How an acidic, greasy helix pair reads an arginine-studded surface

The patch of target this binder covers is part greasy, part charged. A short helix offers leucine and tryptophan alongside two arginines, and the loops around it add proline, glycine, threonine and alanine. The target is a polyketide cyclase/dehydrase and lipid transport protein from Actinomycetes, and the sequence shown may be just one domain of it. The binder is a 91-residue minibinder that meets this patch with its third and fourth helices. All structures and outcomes here are computed, not measured: each candidate is modelled, then judged at its predicted interface.

Target sequence: MIELASATHFSSAPPSDFFARWIDHSSWAEWDPDTEWVSVEGPVREGALGVMKPRGGPKVKFEIFECEQDRVYTDVSRMPGTKLTFRHSVTPVEGGSEVAIRVWLEGPLSRLWARTAFKDFDVGAISSLDRLVALVEAEAEAEAKAKTDAPAPTPTPAQK

Starting binder: SDDEKEALKAEIYELIEELEAEADGGNPRLAALLRMIRSIVENNPNISEESLRDLIAILRFVREAIEENEADLEDEFYDQLIDLLRRLQSS

Predicted structure:
């Protein structure tokens, strides 16, 4: 096993907001700059099959391996001589959520894949996690304001 | 060492020759893959032992996959390996 990335990020947003983004595959390009598009056949659940088109590479078939409401989303992709597992998870903590990713390769060509196609993969993966958290927090903040009966989402220049 | 690199290159050429029979049987993507591997070895006199072992690993994996006749050997399989080799040449 070769670990490509492992990172965590605290967020004030609830776990459900992150899980909602993971199962909304058409939205992945909004926060993952390495993704052109993602498509999943039928309902999003464990065993569902999909195709992902990365920037600068051929399409990759994947399977949803874990899909537990508001906790974990894991996809598995098979390439020649390696299996890529991308685990996304979220845990409720005081004040919000701890959002985590763990990505690894398994198989006889994994070392070659790691130092070529997945060279510096952690840099891109951490950036995508940071962008996801920022996007989700902006949406959760707007929703929280609506719930406290702040009826006008007024853009306040001093907040930016 | 030079002796170790020579042994690794000899193994690469043996594996290529073994697979060329399958390529001649109408597998043009396999033929393209073998041409790329041969070119990498021939055009990089200072190629590392690590890279030579990577090429051997690819060749052995492809041989095993062909013997098993798995669905992984469709166009996507070869396209992904060829892309991987292009990345290896660029690094």
């Amino acid at each position: 096993m070769i670990e490509l990335a492992s990172a965590t990020h605290f967020s004030s947003a609830p776990p459900s907001d992150f899980f909602a983004r993971w199962i909304d595959h058409s939205s992945w390009a909004e926060w993952d700059p390495d993704t052109e598009w993602v498509s999943v056949e039928g309902p999003v659940r464990e065993g569902a099959l999909g195709v992902m088109k990365p920037r600068g590479g051929p399409k990759v078939k994947f399977e949803i391996f874990e899909c537990e409401q508001d906790r974990v989303y894991t996809d598995v992709s098979r390439m020649p001589g390696t299996k890529l597992t991308f685990r996304h998870s979220v845990t409720p903590v005081e004040g919000g959520s701890e959002v985590a990713i763990r990505v690894w390769l398994e198989g006889p060509l994994s070392r070659l894949w790691a130092r070529t196609a997945f060279k510096d993969f952690d840099v891109g993966a951490i950036s995508s996690l940071d962008r996801l958290v920022a996007l989700v927090e902006a949406e959760a903040e707007a929703e929280a304001k609506a719930k406290t009966d702040a009826p006008a989402p007024t853009p306040t220049p001093a907040q930016k | 060492s030079d002796d170790e690199k020579e042994a690794l290159k000899a193994e690469i050429y043996e594996l290529i020759e073994e697979l060329e029979a399958e390529a001649d049987g109408g597998n043009p993507r396999l033929a393209a893959l073998l041409r790329m591997i041969r070119s990498i070895v021939e055009n990089n006199p200072n190629i590392s032992e690590e890279s030579l072992r990577d090429l051997i690993a690819i060749l052995r994996f492809v041989r095993e996959a062909i013997e098993e006749n798995e669905a992984d050997l469709e166009d996507e399989f070869y396209d992904q390996l060829i892309d991987l080799l292009r990345r290896l040449q660029s690094s």

In the starting model, the binder's Glu50 and Asp54 pair with the target's Arg115. Its Ile58 and Phe61 cover Leu109, and helix 4 lays Leu84 and Leu88 against Leu112. Each candidate below is compared with the parent, the best design so far.

1. The first candidate changes phenylalanine 61 to serine, glutamate 76 to arginine and leucine 84 to isoleucine. If I had to sum up this trio in a word, it'd be neutral: predicted binding is about the same, and the parent stays. Phe61 covered Pro80, Gly81, Pro108 and Leu109, while Ser61 only grazes Gly81 and Leu109. Arg76 rests on Lys59 and Lys61, near a like charge. Ile84 keeps Leu112 and Trp113. The binder's Gln80 gains a hydrogen bond to the backbone of Lys59 and contact with Trp113, which may offset the losses.

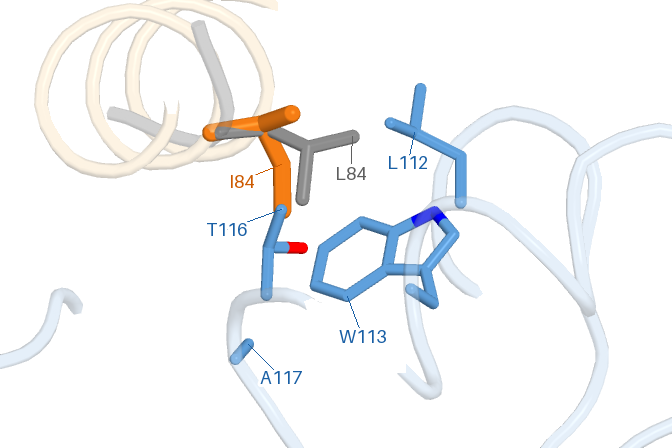
Leucine 84 to isoleucine, with the old side chain in gray, the new one in orange and the target's Leu112, Trp113, Thr116 and Ala117 in blue. The close-ups each come from a single predicted structure, whose polar contacts are dashed; the text follows the consensus of the predictions, so the two can differ.

2. The next candidate carries alanine 57 to leucine and leucine 81 to glutamine. It is through this pair that the binder is modified, and its predicted affinity for the target falls sharply; the parent stays. In the parent, Ala57 lightly meets Leu109 and Leu81 sits against Pro80. The model finds no trustworthy arrangement for the new complex, so there are no new contacts to read. A polar glutamine facing proline may be part of the trouble, but the mutations are not separated.

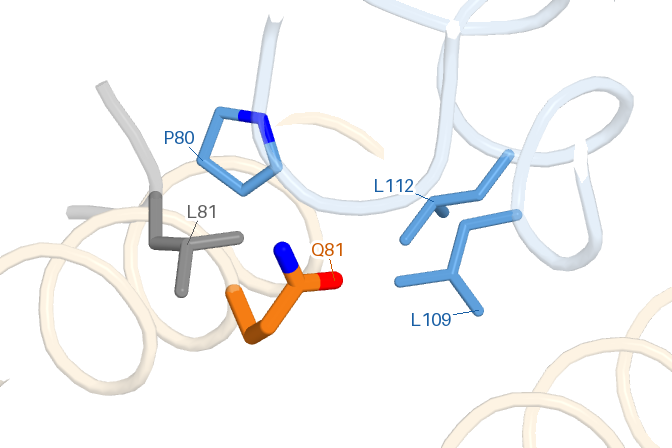
Leucine 81 to glutamine, near the target's Pro80, Leu109 and Leu112.

3. Here glutamate 76 becomes glutamine and serine 91 becomes glutamine. Introduce both and what you get is a predicted improvement in binding, so this candidate becomes the parent. Glu76 had only slight contact with Lys59, Val60 and Lys61; Gln76 rests on Lys61. Ser91 had no steady partner, whereas the side chain of Gln91 hydrogen-bonds to the backbone of Arg115, perhaps because it is longer. Gln80 also gains a bond to the backbone of Lys59. Which change matters most is unclear.

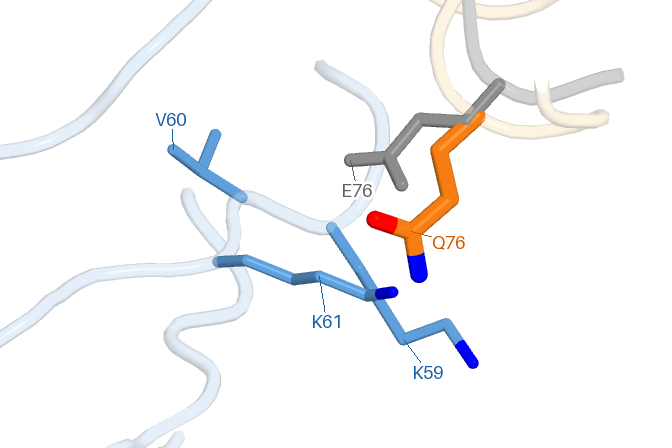
Glutamate 76 to glutamine, beside the target's Lys59, Val60 and Lys61.

4. This candidate combines aspartate 83 to serine with arginine 87 to methionine. The model suggests that the pair leaves affinity for the target lower than before, and the parent stays. Asp83 touched Pro58, and Ser83 has no steady contact. Arg87 hydrogen-bonded to the backbone of Gly56; Met87 cannot replace that bond, though it still covers Thr116 and Ala117. Gln80 loses its bond to Lys59 too. The contacts don't show which loss counts.

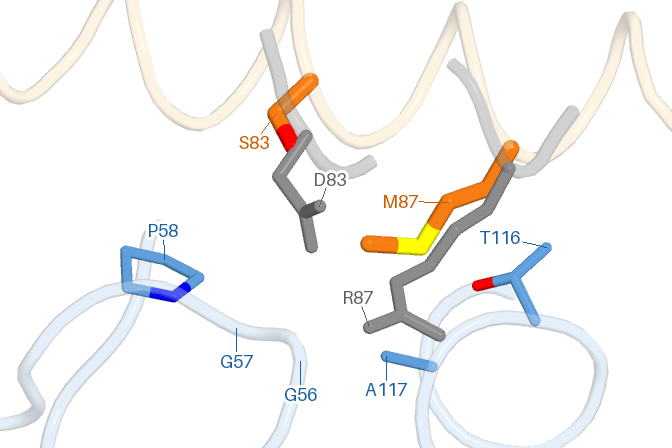
Arginine 87 to methionine and aspartate 83 to serine, near the target's Gly56, Gly57, Pro58, Thr116 and Ala117.

5. Now isoleucine 58 becomes valine and arginine 87 becomes threonine. If I had to sum up the pair in a word, it'd be better, at least as predicted, and this candidate becomes the parent. Val58 touches Leu109 where Ile58 touched Leu112. Thr87 keeps Thr116 but gives up Ala117 and the bond to Gly56. Contacts with Lys59 and Lys61 also disappear. Against that, Glu50 and Asp54 both gain salt bridges with Arg111, and this extra charge pairing may outweigh what is lost.

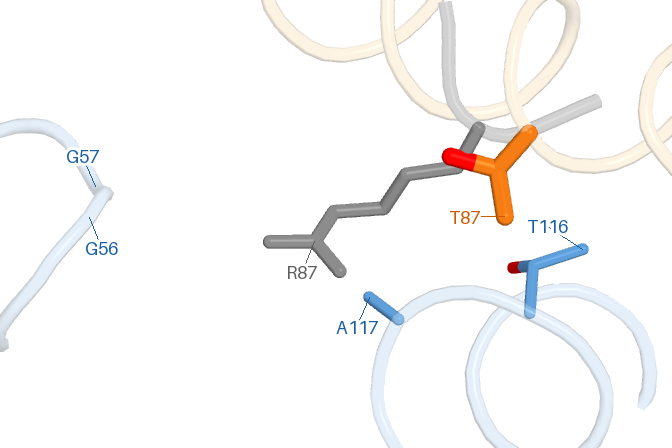
Arginine 87 to threonine, near the target's Gly56, Gly57, Thr116 and Ala117.

6. The next mutations are aspartate 54 to threonine and leucine 84 to methionine. It is through them that the binder is modified, and its predicted affinity for the target falls by a large margin; the parent stays. Asp54 had salt bridges with Arg111 and Arg115 and touched Leu112, while Thr54 only brushes Leu109. Met84 keeps Leu112 and Trp113 and adds Thr116. The whole binder shifts, and Phe61 loses Pro108 and Leu109. Losing the negative charge at 54 is a likely contributor.

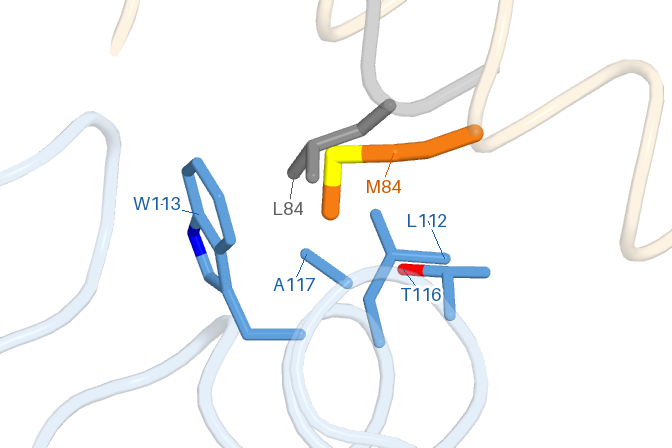
Leucine 84 to methionine, near the target's Leu112, Trp113, Thr116 and Ala117.

7. This candidate takes aspartate 54 to tyrosine and leucine 81 to phenylalanine. Introduce the two and what you get is a steep predicted decline in binding, so the parent stays. Once more the model cannot settle on a dependable complex, and the new contacts are unknown. Tyrosine is bulky and lacks the charge that paired with Arg111 and Arg115, which may hurt. Phe81 is still greasy, but larger than the leucine that met Pro80.

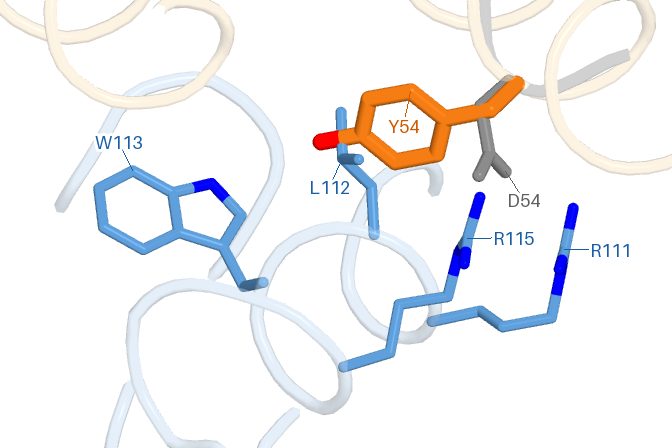
Aspartate 54 to tyrosine, laid onto the earlier design's pose, near the target's Arg111, Leu112, Trp113 and Arg115.

8. Glutamate 50 to tyrosine and phenylalanine 61 to isoleucine come next. The model suggests that together they leave affinity for the target lower than before, and the parent stays. Tyr50 hydrogen-bonds to Arg111 and rests on both arginines, but the salt bridges are gone. Ile61 keeps Pro108 and Leu109 and loses Pro80 and Gly81. Gln76 gains a bond to the backbone of Lys59. The smaller side chain at 61 and the missing charge at 50 may both cost something.

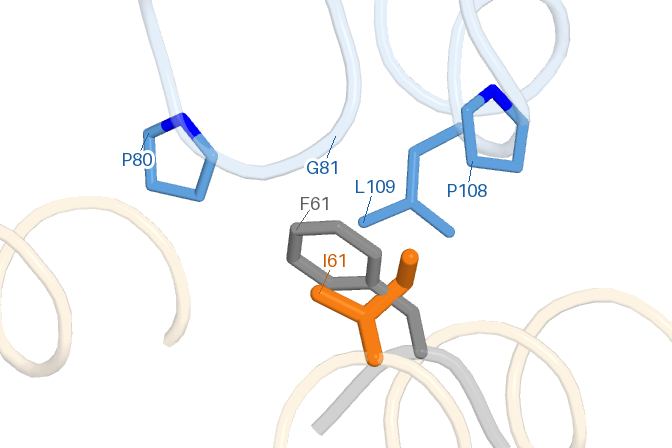
Phenylalanine 61 to isoleucine, near the target's Pro80, Gly81, Pro108 and Leu109.

9. Three mutations arrive together: glutamate 50 to arginine, serine 51 to threonine and leucine 88 to lysine. If I had to sum them up in a word, it'd be worse, by the model's reckoning, and the parent stays. Arg50 and Lys88 both place positive charge near Arg115, where Glu50 had formed a salt bridge and Leu88 had covered Leu112 and Thr116. Thr51 loses Ser51's hydrogen bond to Arg115. Repulsion between like charges is a plausible cause.

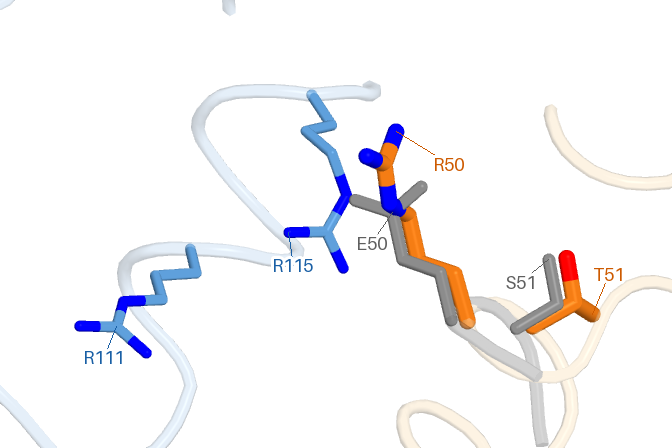
Glutamate 50 to arginine and serine 51 to threonine, near the target's Arg111 and Arg115.

10. This candidate pairs aspartate 54 to glutamine with alanine 57 to leucine. It is through these that the binder is modified, and its predicted affinity for the target falls; the parent stays. Gln54 still touches Leu112 but has no salt bridge to either arginine. Leu57 makes only light contact with Pro108 and Leu109, little more than alanine did. Gln76 gains a bond to the backbone of Lys59. Swapping a charged side chain for a neutral one probably weakens the hold on the arginines.

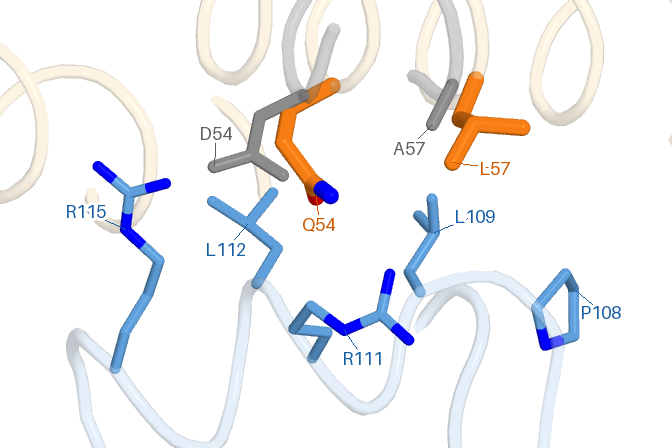
Aspartate 54 to glutamine and alanine 57 to leucine, near the target's Pro108, Leu109, Arg111, Leu112 and Arg115.

11. Here glutamate 50 becomes glutamine and phenylalanine 77 becomes tyrosine. Introduce both and what you get is no real shift in predicted binding, so the parent stays. Gln50 rests on Arg111 but forms no salt bridge. Tyr77 keeps Pro80 and adds Met79, while Phe61 loses Pro108. The added contact at 77 may compensate for the charge lost at 50.

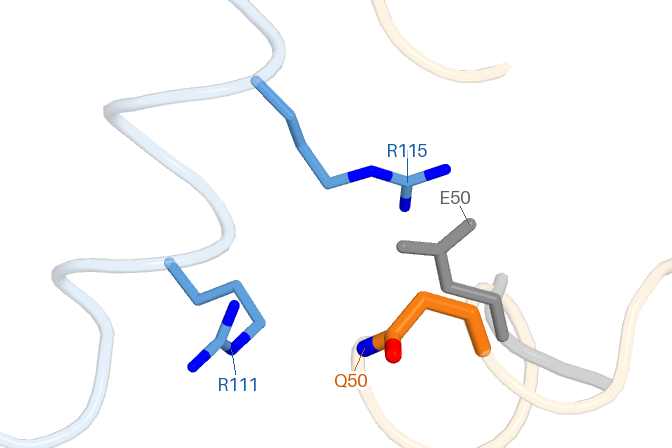
Glutamate 50 to glutamine, near the target's Arg111 and Arg115.

12. Valine 58 returns to isoleucine, and leucine 88 becomes arginine. The model suggests that this pair leaves affinity for the target far lower than before, and the parent stays. Ile58 trades Leu109 for Leu112. Arg88 keeps Thr116 but loses Leu112, and Gln91's bond moves from the backbone of Arg115 to that of Thr116. Another positive charge probably sits poorly on a surface already rich in arginine.

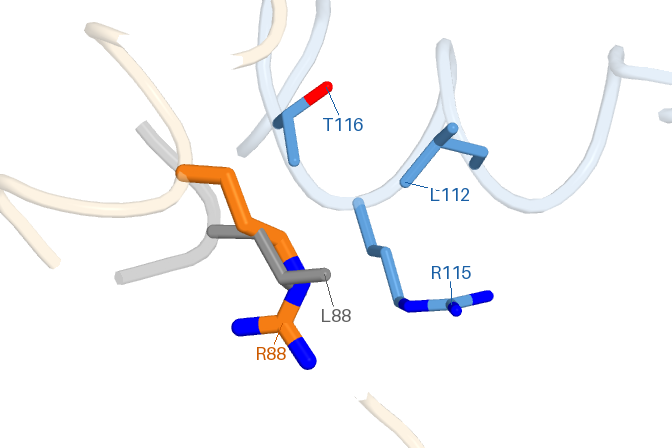
Leucine 88 to arginine, near the target's Leu112, Arg115 and Thr116.

13. This candidate changes glutamate 50 to aspartate, serine 51 to aspartate and phenylalanine 77 to glutamine. If I had to sum up the trio in a word, it'd be better, again as a prediction, and it becomes the parent. Asp50 keeps a salt bridge with Arg111 and adds a hydrogen bond to it from its own backbone. Asp51 forms a salt bridge with Arg115, replacing Ser51's hydrogen bond. Gln77 still covers Pro80, and Leu85 gains Leu112, though Phe61 loses Pro108. One acid for each arginine may be the main benefit.

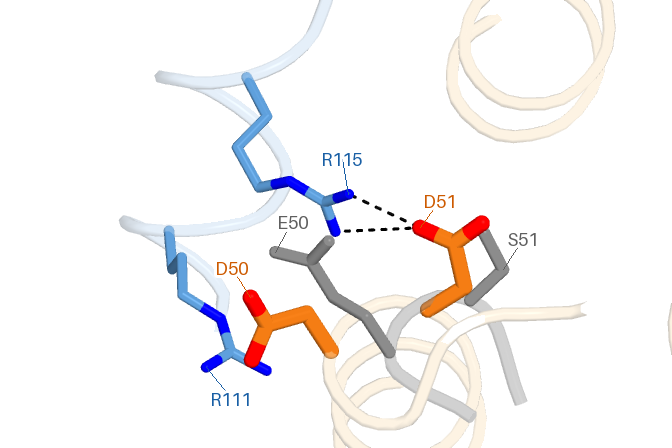
Glutamate 50 to aspartate and serine 51 to aspartate, near the target's Arg111 and Arg115.

14. Arginine 53 to alanine, glutamate 74 to serine and glutamine 80 to methionine are tried together. It is through them that the binder is modified, and its predicted affinity for the target holds steady; the parent stays. Residue 53 only skims Arg111 either way, and residue 74 has no steady contact before or after. Met80 keeps Pro80 and adds Trp113. With so little else changing, a flat result is unsurprising.

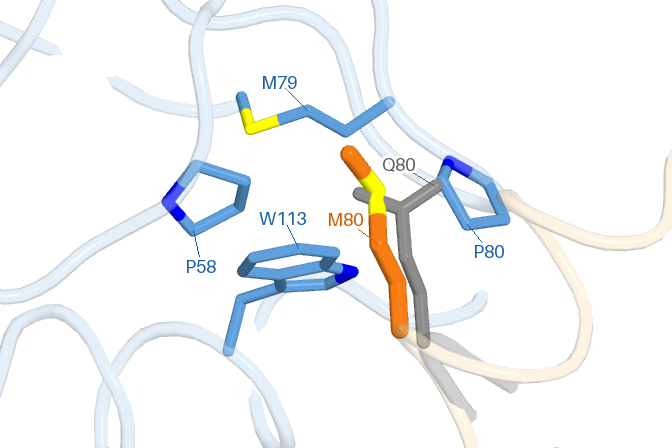
Glutamine 80 to methionine, near the target's Pro58, Met79, Pro80 and Trp113.

15. The mutations here are aspartate 54 to asparagine and leucine 84 to phenylalanine. Introduce them and what you get is a large predicted decline in binding, and the parent stays. Asn54 touches Arg111 and Leu112 and hydrogen-bonds to the backbone of Leu112, but both salt bridges vanish. Phe84 keeps Trp113, swaps Leu112 for Ala117, and Gln91 loses its bond to Arg115. Asparagine is close to aspartate in size, so the missing charge is a reasonable suspect, though Phe84 may share the blame.

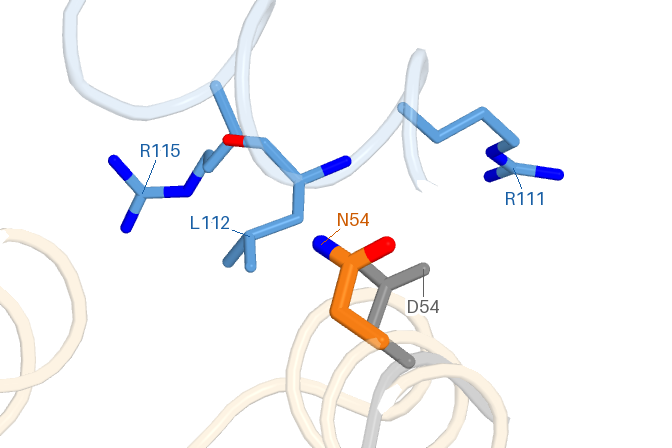
Aspartate 54 to asparagine, near the target's Arg111, Leu112 and Arg115.

The best design overall is therefore the candidate from paragraph 13, predicted to bind far better than the start. It carries glutamine at 76, 77 and 91, valine at 58, threonine at 87, and aspartate at 50 and 51.

Final binder: SDDEKEALKAEIYELIEELEAEADGGNPRLAALLRMIRSIVENNPNISEDDLRDLIAVLRFVREAIEENEADLEDQQYDQLIDLLRTLQSQ

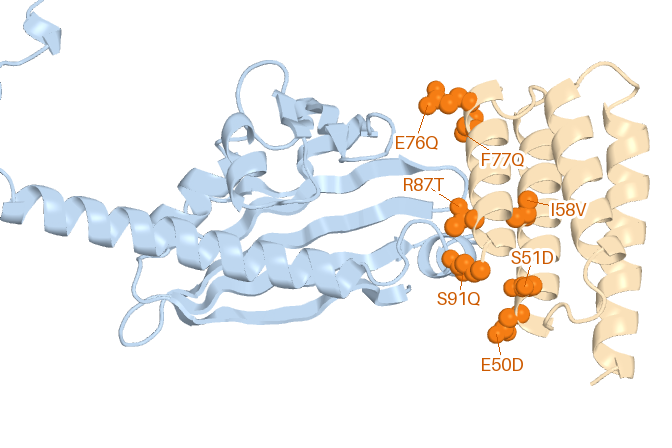
The whole final complex, with the target in pale blue, the binder in pale orange and the side chains that differ from the start as orange spheres.

What does this target want from a binder? Above all, the predictions favor negative charge facing Arg111 and Arg115. Aspartate at 54 looks hardest to replace: threonine, tyrosine, glutamine and asparagine all coincide with predicted losses, though each came with a second mutation. Position 50 is more forgiving, since glutamine came out even, but an acid there, with aspartate at 51, is the favored arrangement.

The greasy part wants modest, well-fitted side chains. Leucine at 81 and 88 is worth keeping: both replacements at 81 left no dependable complex, and positive charge at 88 went with losses. Leucine also suits 84, where isoleucine seems tolerated. Phenylalanine at 61 gives the broadest cover over the loops, but the evidence for it is mixed. At the edges, glutamine at 77 and 91 and threonine at 87 belong to favored combinations. What to avoid is added positive charge beside the arginines, and leucine at 57, which appeared in two losing pairs without being tested alone.